Nanobody mutations at the interface with a bacterial PadR-family protein

The starting design was a nanobody modelled against a bacterial transcription regulator PadR N-terminal domain-containing protein. All structures and binding effects here are computed, not measured, and may be mistaken.

Target sequence: MTQSQLDKIRLELRRGVLVLAVLASLKEAHYGYSLRKQLNDNGIEIDEGTLYPLIRRLAEQGLLDSEWQQGEGRERRYYQLSASGHSLLGQLTDEWQQLNGALSNLLGVKPEETA

Starting nanobody: QVQLVESGGGLVQAGGTLKLSCAASGSIPDNIEMAWYRQAPGKQRELVASIWLEIFIKYADSVKGRFTISKDNAENTLYLRMNSLKPEDTAVYYCKATYEGESYSIDYWGQGTQVTVSS

Modelled complex:
Amino acid sequence: MTQSQLDKIRLELRRGVLVLAVLASLKEAHYGYSLRKQLNDNGIEIDEGTLYPLIRRLAEQGLLDSEWQQGEGRERRYYQLSASGHSLLGQLTDEWQQLNGALSNLLGVKPEETA
Amino acid sequence: QVQLVESGGGLVQAGGTLKLSCAASGSIPDNIEMAWYRQAPGKQRELVASIWLEIFIKYADSVKGRFTISKDNAENTLYLRMNSLKPEDTAVYYCKATYEGESYSIDYWGQGTQVTVSS
Repeated sequence: MTQSQLDKIRLELRRGVLVLAVLASLKEAHYGYSLRKQLNDNGIEIDEGTLYPLIRRLAEQGLLDSEWQQGEGRERRYYQLSASGHSLLGQLTDEWQQLNGALSNLLGVKPEETA
Repeated sequence: QVQLVESGGGLVQAGGTLKLSCAASGSIPDNIEMAWYRQAPGKQRELVASIWLEIFIKYADSVKGRFTISKDNAENTLYLRMNSLKPEDTAVYYCKATYEGESYSIDYWGQGTQVTVSS
């Protein structure tokens, strides 16, 4: 397997949890940069060409609320989960927990074993 | 630096099926949006379908239920499967790729492939 093929497989794995990670972070209000920073600080590397279109699409679907506020010395558009967004977060969290349990059994690894 | 090459167009009878392909090459970001547009003679280019991150898919109302967009990330190839084709689907079909930053966007277009649907 080439390094390019490996990188593509890694991308598919990470892409599957991206929406969950963004929704989880938006339990608190964030603007684009602060959200990107929080995700990166938690090991979810994401560039602006992914994050901003994702936020826009989630908002268009009614999953985020937004408002303008003063942030970091200037006015910025803040996003936070809507009621529908919280509901989806709950559903995706349940799905992730079921998948994580199943994969841990197949791998013979407990979720906290690599800490 | 993205290059797009469409293929799979042609002449087909009404009710028929075609599958368009768009091979993407160059420095392709993993998060690029891919789309199909079409332009009939004398009309403006219109969105047919778009896909982003394989989970945000949009179709024009005129093609919903008949057309399916998909992407093969391993081959960097975008597809459009067109079923139940109608004469009004006759157009040049273009592949588009869009990279969008915080304050800018970069569009890449293919040369187009002709689809002709005869009655």

Numbering is sequential along each chain. The nanobody sat on a largely helical surface, with CDR2 over the target's T50–Q61 stretch, CDR1 near target L11, R15 and D47–T50, and CDR3 beside target E48–R56. Each round mutated the nanobody in the incumbent, the best design so far, and was judged against it.

1. F56N replaced a CDR2 ring that rested on target L54, R57, L58 and Q61. The mutation was predicted to weaken binding. No reliable pose emerged, perhaps because a small amide could not cover the two leucines.

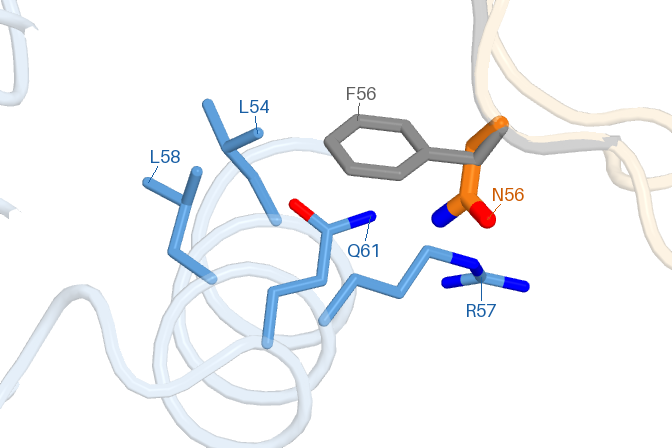
F56N overlaid on the earlier pose near target L54, R57, L58 and Q61, with the old side chain gray, the new one orange and target residues blue. Throughout, dashed lines are the polar contacts of just the one model drawn; only those that persist from model to model count as bonds in the text.

2. W52E changed the CDR2 tryptophan lying against target T50, P53, L54 and R57. The variant ranked lower, and its placement was uncertain. Burying a carboxylate against proline and leucine was probably costly, even with an arginine nearby.

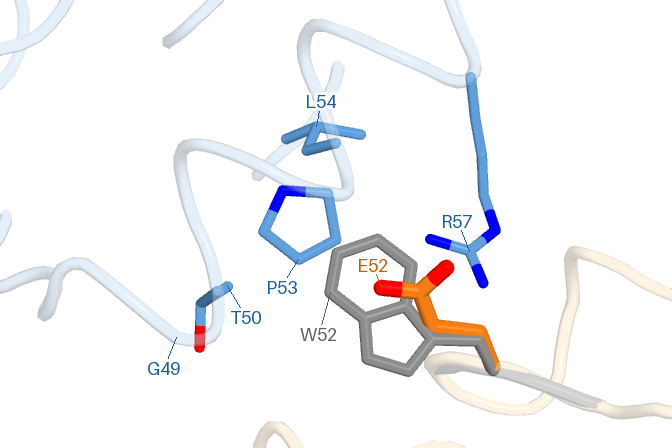
W52E overlaid on the earlier pose near target T50, P53, L54 and R57.

3. W52S put serine on the same T50–R57 patch. It scored about level with the incumbent. Serine only grazed target R57 and nanobody N31 lost hydrogen bonds to target D47 and G49, but nanobody L53 moved from target R15 onto L54, possibly compensating for the missing ring.

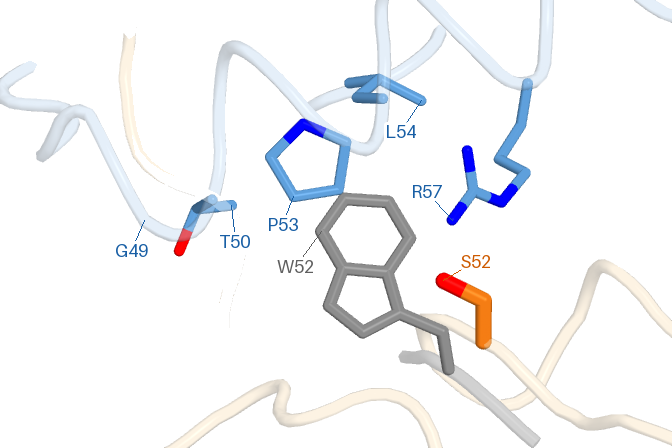
W52S with target T50, P53, L54 and R57.

4. Y99W enlarged a CDR3 residue that leaned on target G49. Predicted binding was essentially unchanged. Tryptophan made no lasting contact, suggesting that the tyrosine contributed little in this design.

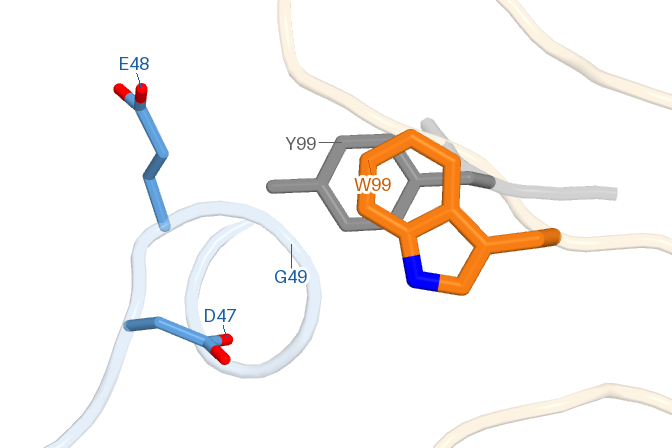
Y99W with target D47, E48 and G49.

5. In CDR3, E100I replaced a glutamate that touched target P53 and formed a salt bridge with R56. This was computed to be unfavorable, and the complex could not be modelled with confidence. Isoleucine cannot pair with arginine, which likely explained the decline.

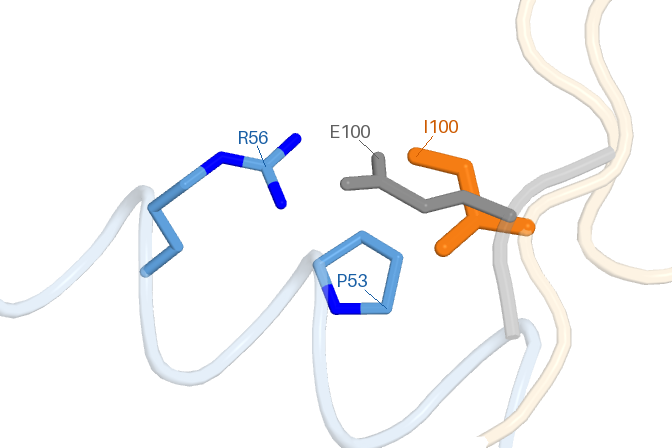
E100I overlaid on the earlier pose near target P53 and R56.

6. W52F offered a smaller ring to target T50, P53, L54 and R57. It ranked higher and became the incumbent. Phenylalanine kept all of these contacts, while nanobody N31 traded its hydrogen bonds to target D47 and G49 for one to R15. Nanobody E33 gained a salt bridge to target R56, and nanobody L53 reached target L54. The compact ring may have covered the patch while letting its neighbors settle.

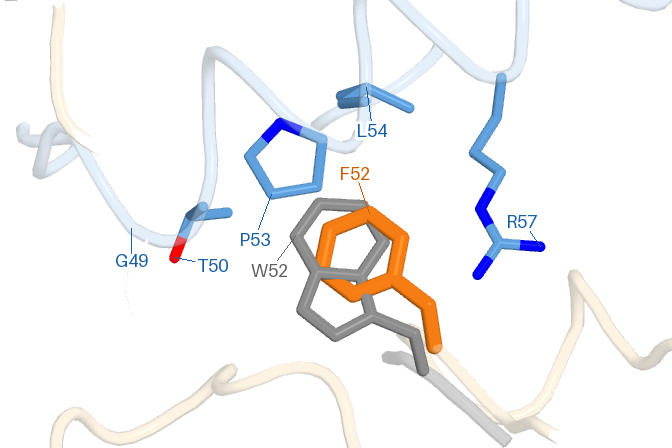
W52F with target T50, P53, L54 and R57.

7. I55L altered a CDR2 residue that only brushed target V19. The ranking hardly moved, so isoleucine stayed. Leucine made the same marginal contact, as might be expected of a similarly sized hydrophobe.

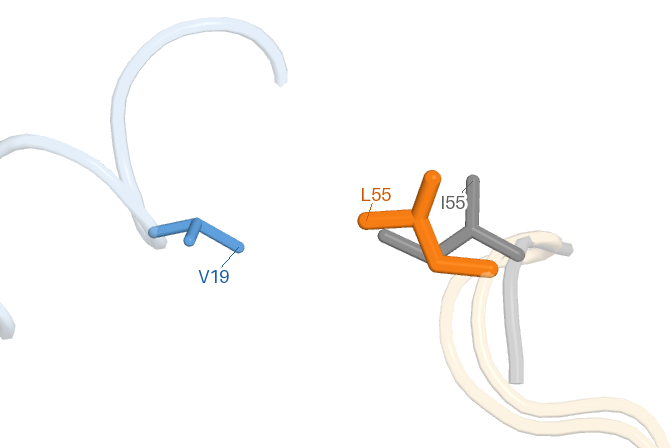
I55L with target V19.

8. F56W enlarged the ring that now lay on target L54, R57 and Q61. The change was expected to enhance affinity and was carried forward with W52F. Tryptophan also reached target L58 and hydrogen-bonded to Q61. Its broader face and ring NH plausibly suited this mix of leucines and an amide.

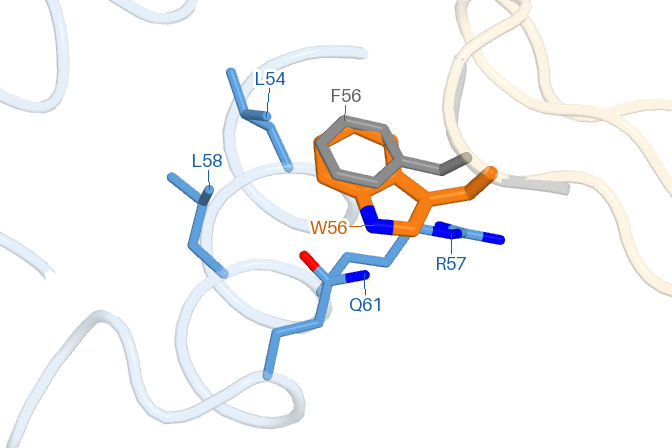
F56W with target L54, R57, L58 and Q61.

9. W56Q substituted glutamine for the tryptophan covering target L54, R57, L58 and Q61. It scored far below the incumbent and yielded no dependable pose. As with asparagine in round 1, hydrogen-bonding capacity apparently could not replace an aromatic surface.

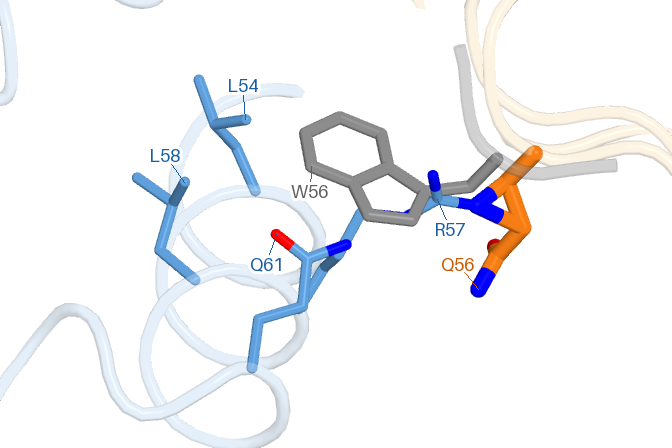
W56Q with target L54, R57, L58 and Q61.

10. G101T added a side chain to a CDR3 glycine that barely reached target E48 and Y52. It was predicted to strengthen binding greatly and joined the incumbent. Threonine packed against target E48, the backbones of nanobody D30 and N31 hydrogen-bonded to target T50, and nanobody Y99 bonded to target D47. The salt bridge from nanobody E33 to target R56 was lost, as was packing of nanobody Y99 and E100 on target E48 and P53, respectively. A branched residue may have steadied CDR3 in a position that also favored CDR1.

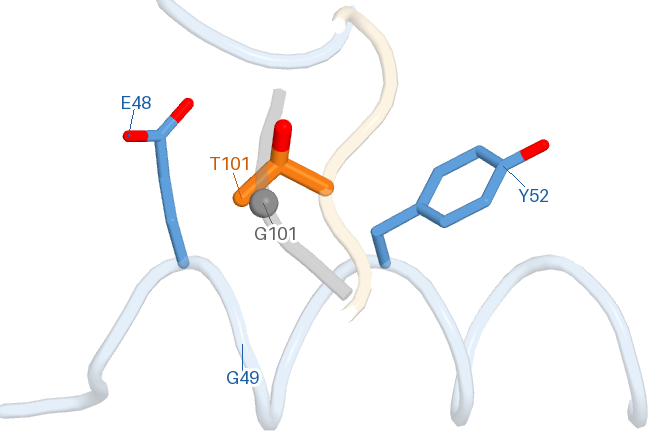
G101T with target E48, G49 and Y52.

11. I55R introduced a charge where isoleucine skimmed target V19. The variant ranked far lower, with no trustworthy pose. So light a contact did not explain the drop, although arginine may have been ill suited to a nonpolar spot on an arginine-rich face.

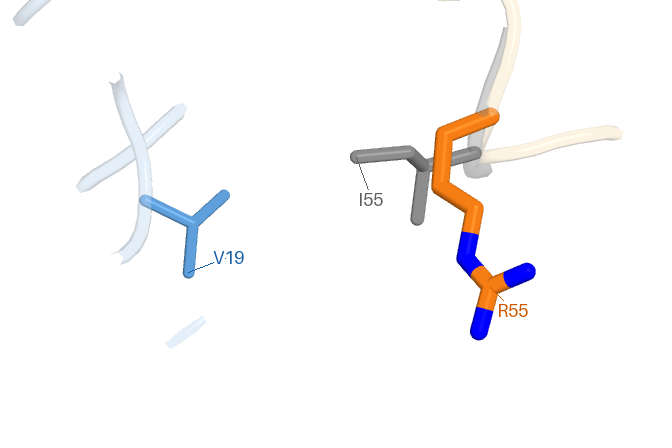
I55R overlaid on the earlier pose near target V19.

12. W56F reverted the tryptophan spanning target L54, R57, L58 and Q61. The reversion was expected to reduce affinity. Phenylalanine lost the L58 contact and the Q61 hydrogen bond, supporting the interpretation of round 8. Elsewhere, nanobody N31 lost its backbone bond to target T50, while nanobody Y99 gained one to the backbone of target G49.

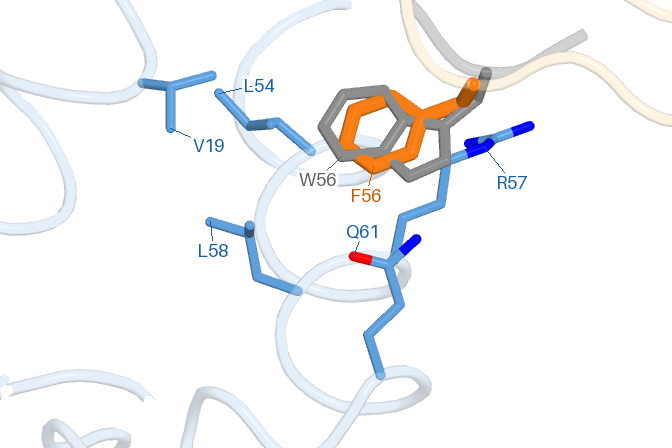
W56F with target L54, R57, L58 and Q61.

13. Y99F removed the hydroxyl from a tyrosine that now hydrogen-bonded to target D47 and rested on D47 and G49. It scored below the incumbent. Only the G49 contact remained, and both CDR1 backbone bonds to target T50 disappeared, although nanobody E33 regained target R56. The hydroxyl, seemingly dispensable in round 4, appeared to matter once T101 was present.

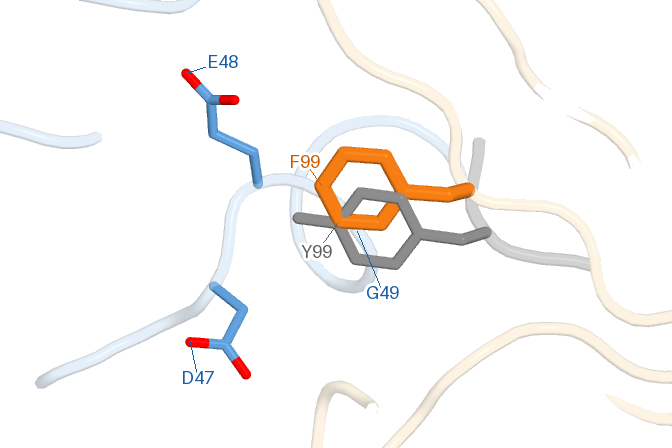
Y99F with target D47, E48 and G49.

14. N31V changed a CDR1 asparagine that lay against target R15 and T50, hydrogen-bonding to R15 and, through its backbone, to T50. It was computed to be strongly unfavorable. The pose shifted and valine found no stable partner. Nanobody D30 and F52 lost their contacts with target T50, and nanobody E54 its salt bridge to target R15, suggesting that the asparagine helped align both loops.

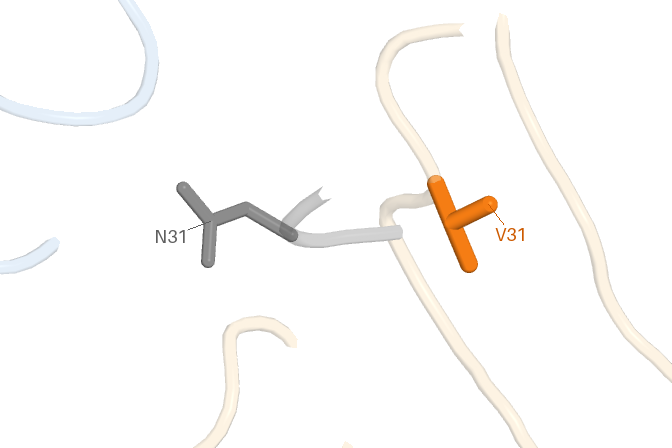
N31V, with the old nanobody overlaid on the new pose and no target residue near enough to be drawn.

15. T101D replaced the threonine resting on target E48 with aspartate. Predicted binding weakened sharply. Aspartate still touched E48, placing like charges together, and nanobody D30 came close to target D47, another acidic pair. Nanobody E102 gained a hydrogen bond to target Y52, but the bonds to target T50 and D47 from round 10 were lost. Repulsion probably contributed.

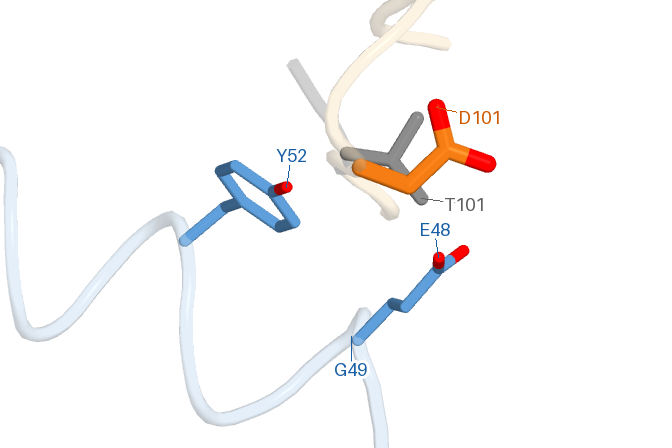
T101D with target E48, G49 and Y52.

16. T101S took the methyl group from that threonine on target E48. This variant ranked far lower. Like glycine, serine scarcely touched target E48 and Y52. Nanobody Y99 switched its hydrogen bond from target D47 to E48, and nanobody D30 lost its bond to target T50, while contacts with target P53 and R56 returned. Threonine's branched shape, rather than its hydroxyl alone, therefore seemed important.

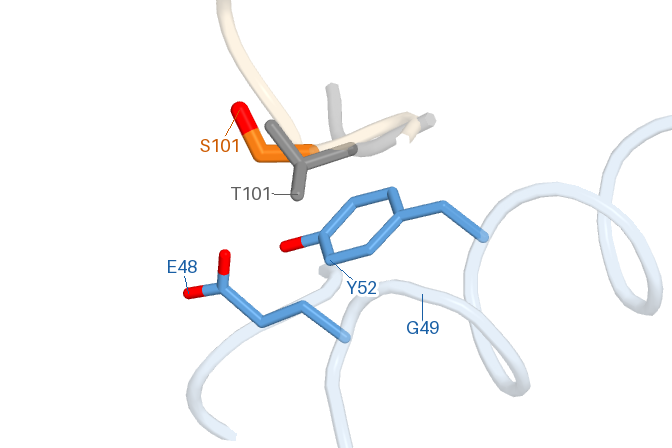
T101S with target E48, G49 and Y52.

The best design overall was W52F/F56W/G101T, which ranked far above the start and had a confidently modelled interface.

Final nanobody: QVQLVESGGGLVQAGGTLKLSCAASGSIPDNIEMAWYRQAPGKQRELVASIFLEIWIKYADSVKGRFTISKDNAENTLYLRMNSLKPEDTAVYYCKATYETESYSIDYWGQGTQVTVSS

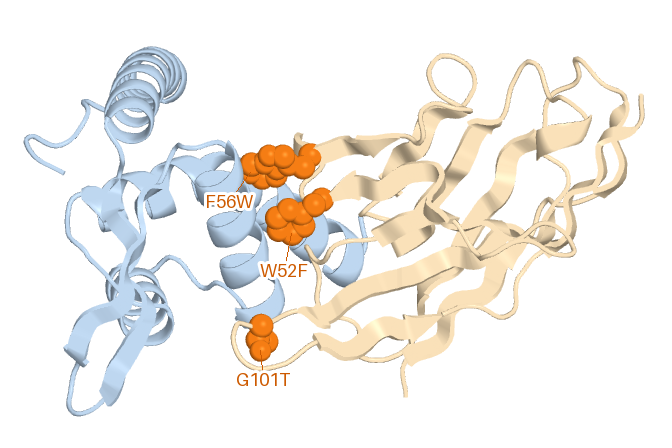
The final complex, with the target pale blue, the nanobody pale orange and the mutated side chains as orange spheres.

For this target, the predictions favored two aromatic residues in CDR2: phenylalanine at 52 over target P53 and L54, and tryptophan at 56 reaching target L58 and Q61. Beside the target's acidic D47 and E48, they favored threonine at nanobody position 101 together with the hydroxyl of Y99. Nanobody N31 was best kept as a polar link to target R15 and T50, and E100 as an acidic partner for target R56. Nanobody E33 and E54 also paired with target R57 and R15, respectively, but were not varied. On the nanobody, the predictions argued against glutamate at 52, arginine at 55, amides at 56, aliphatic replacements at 31 or 100, and glycine, serine or aspartate at 101.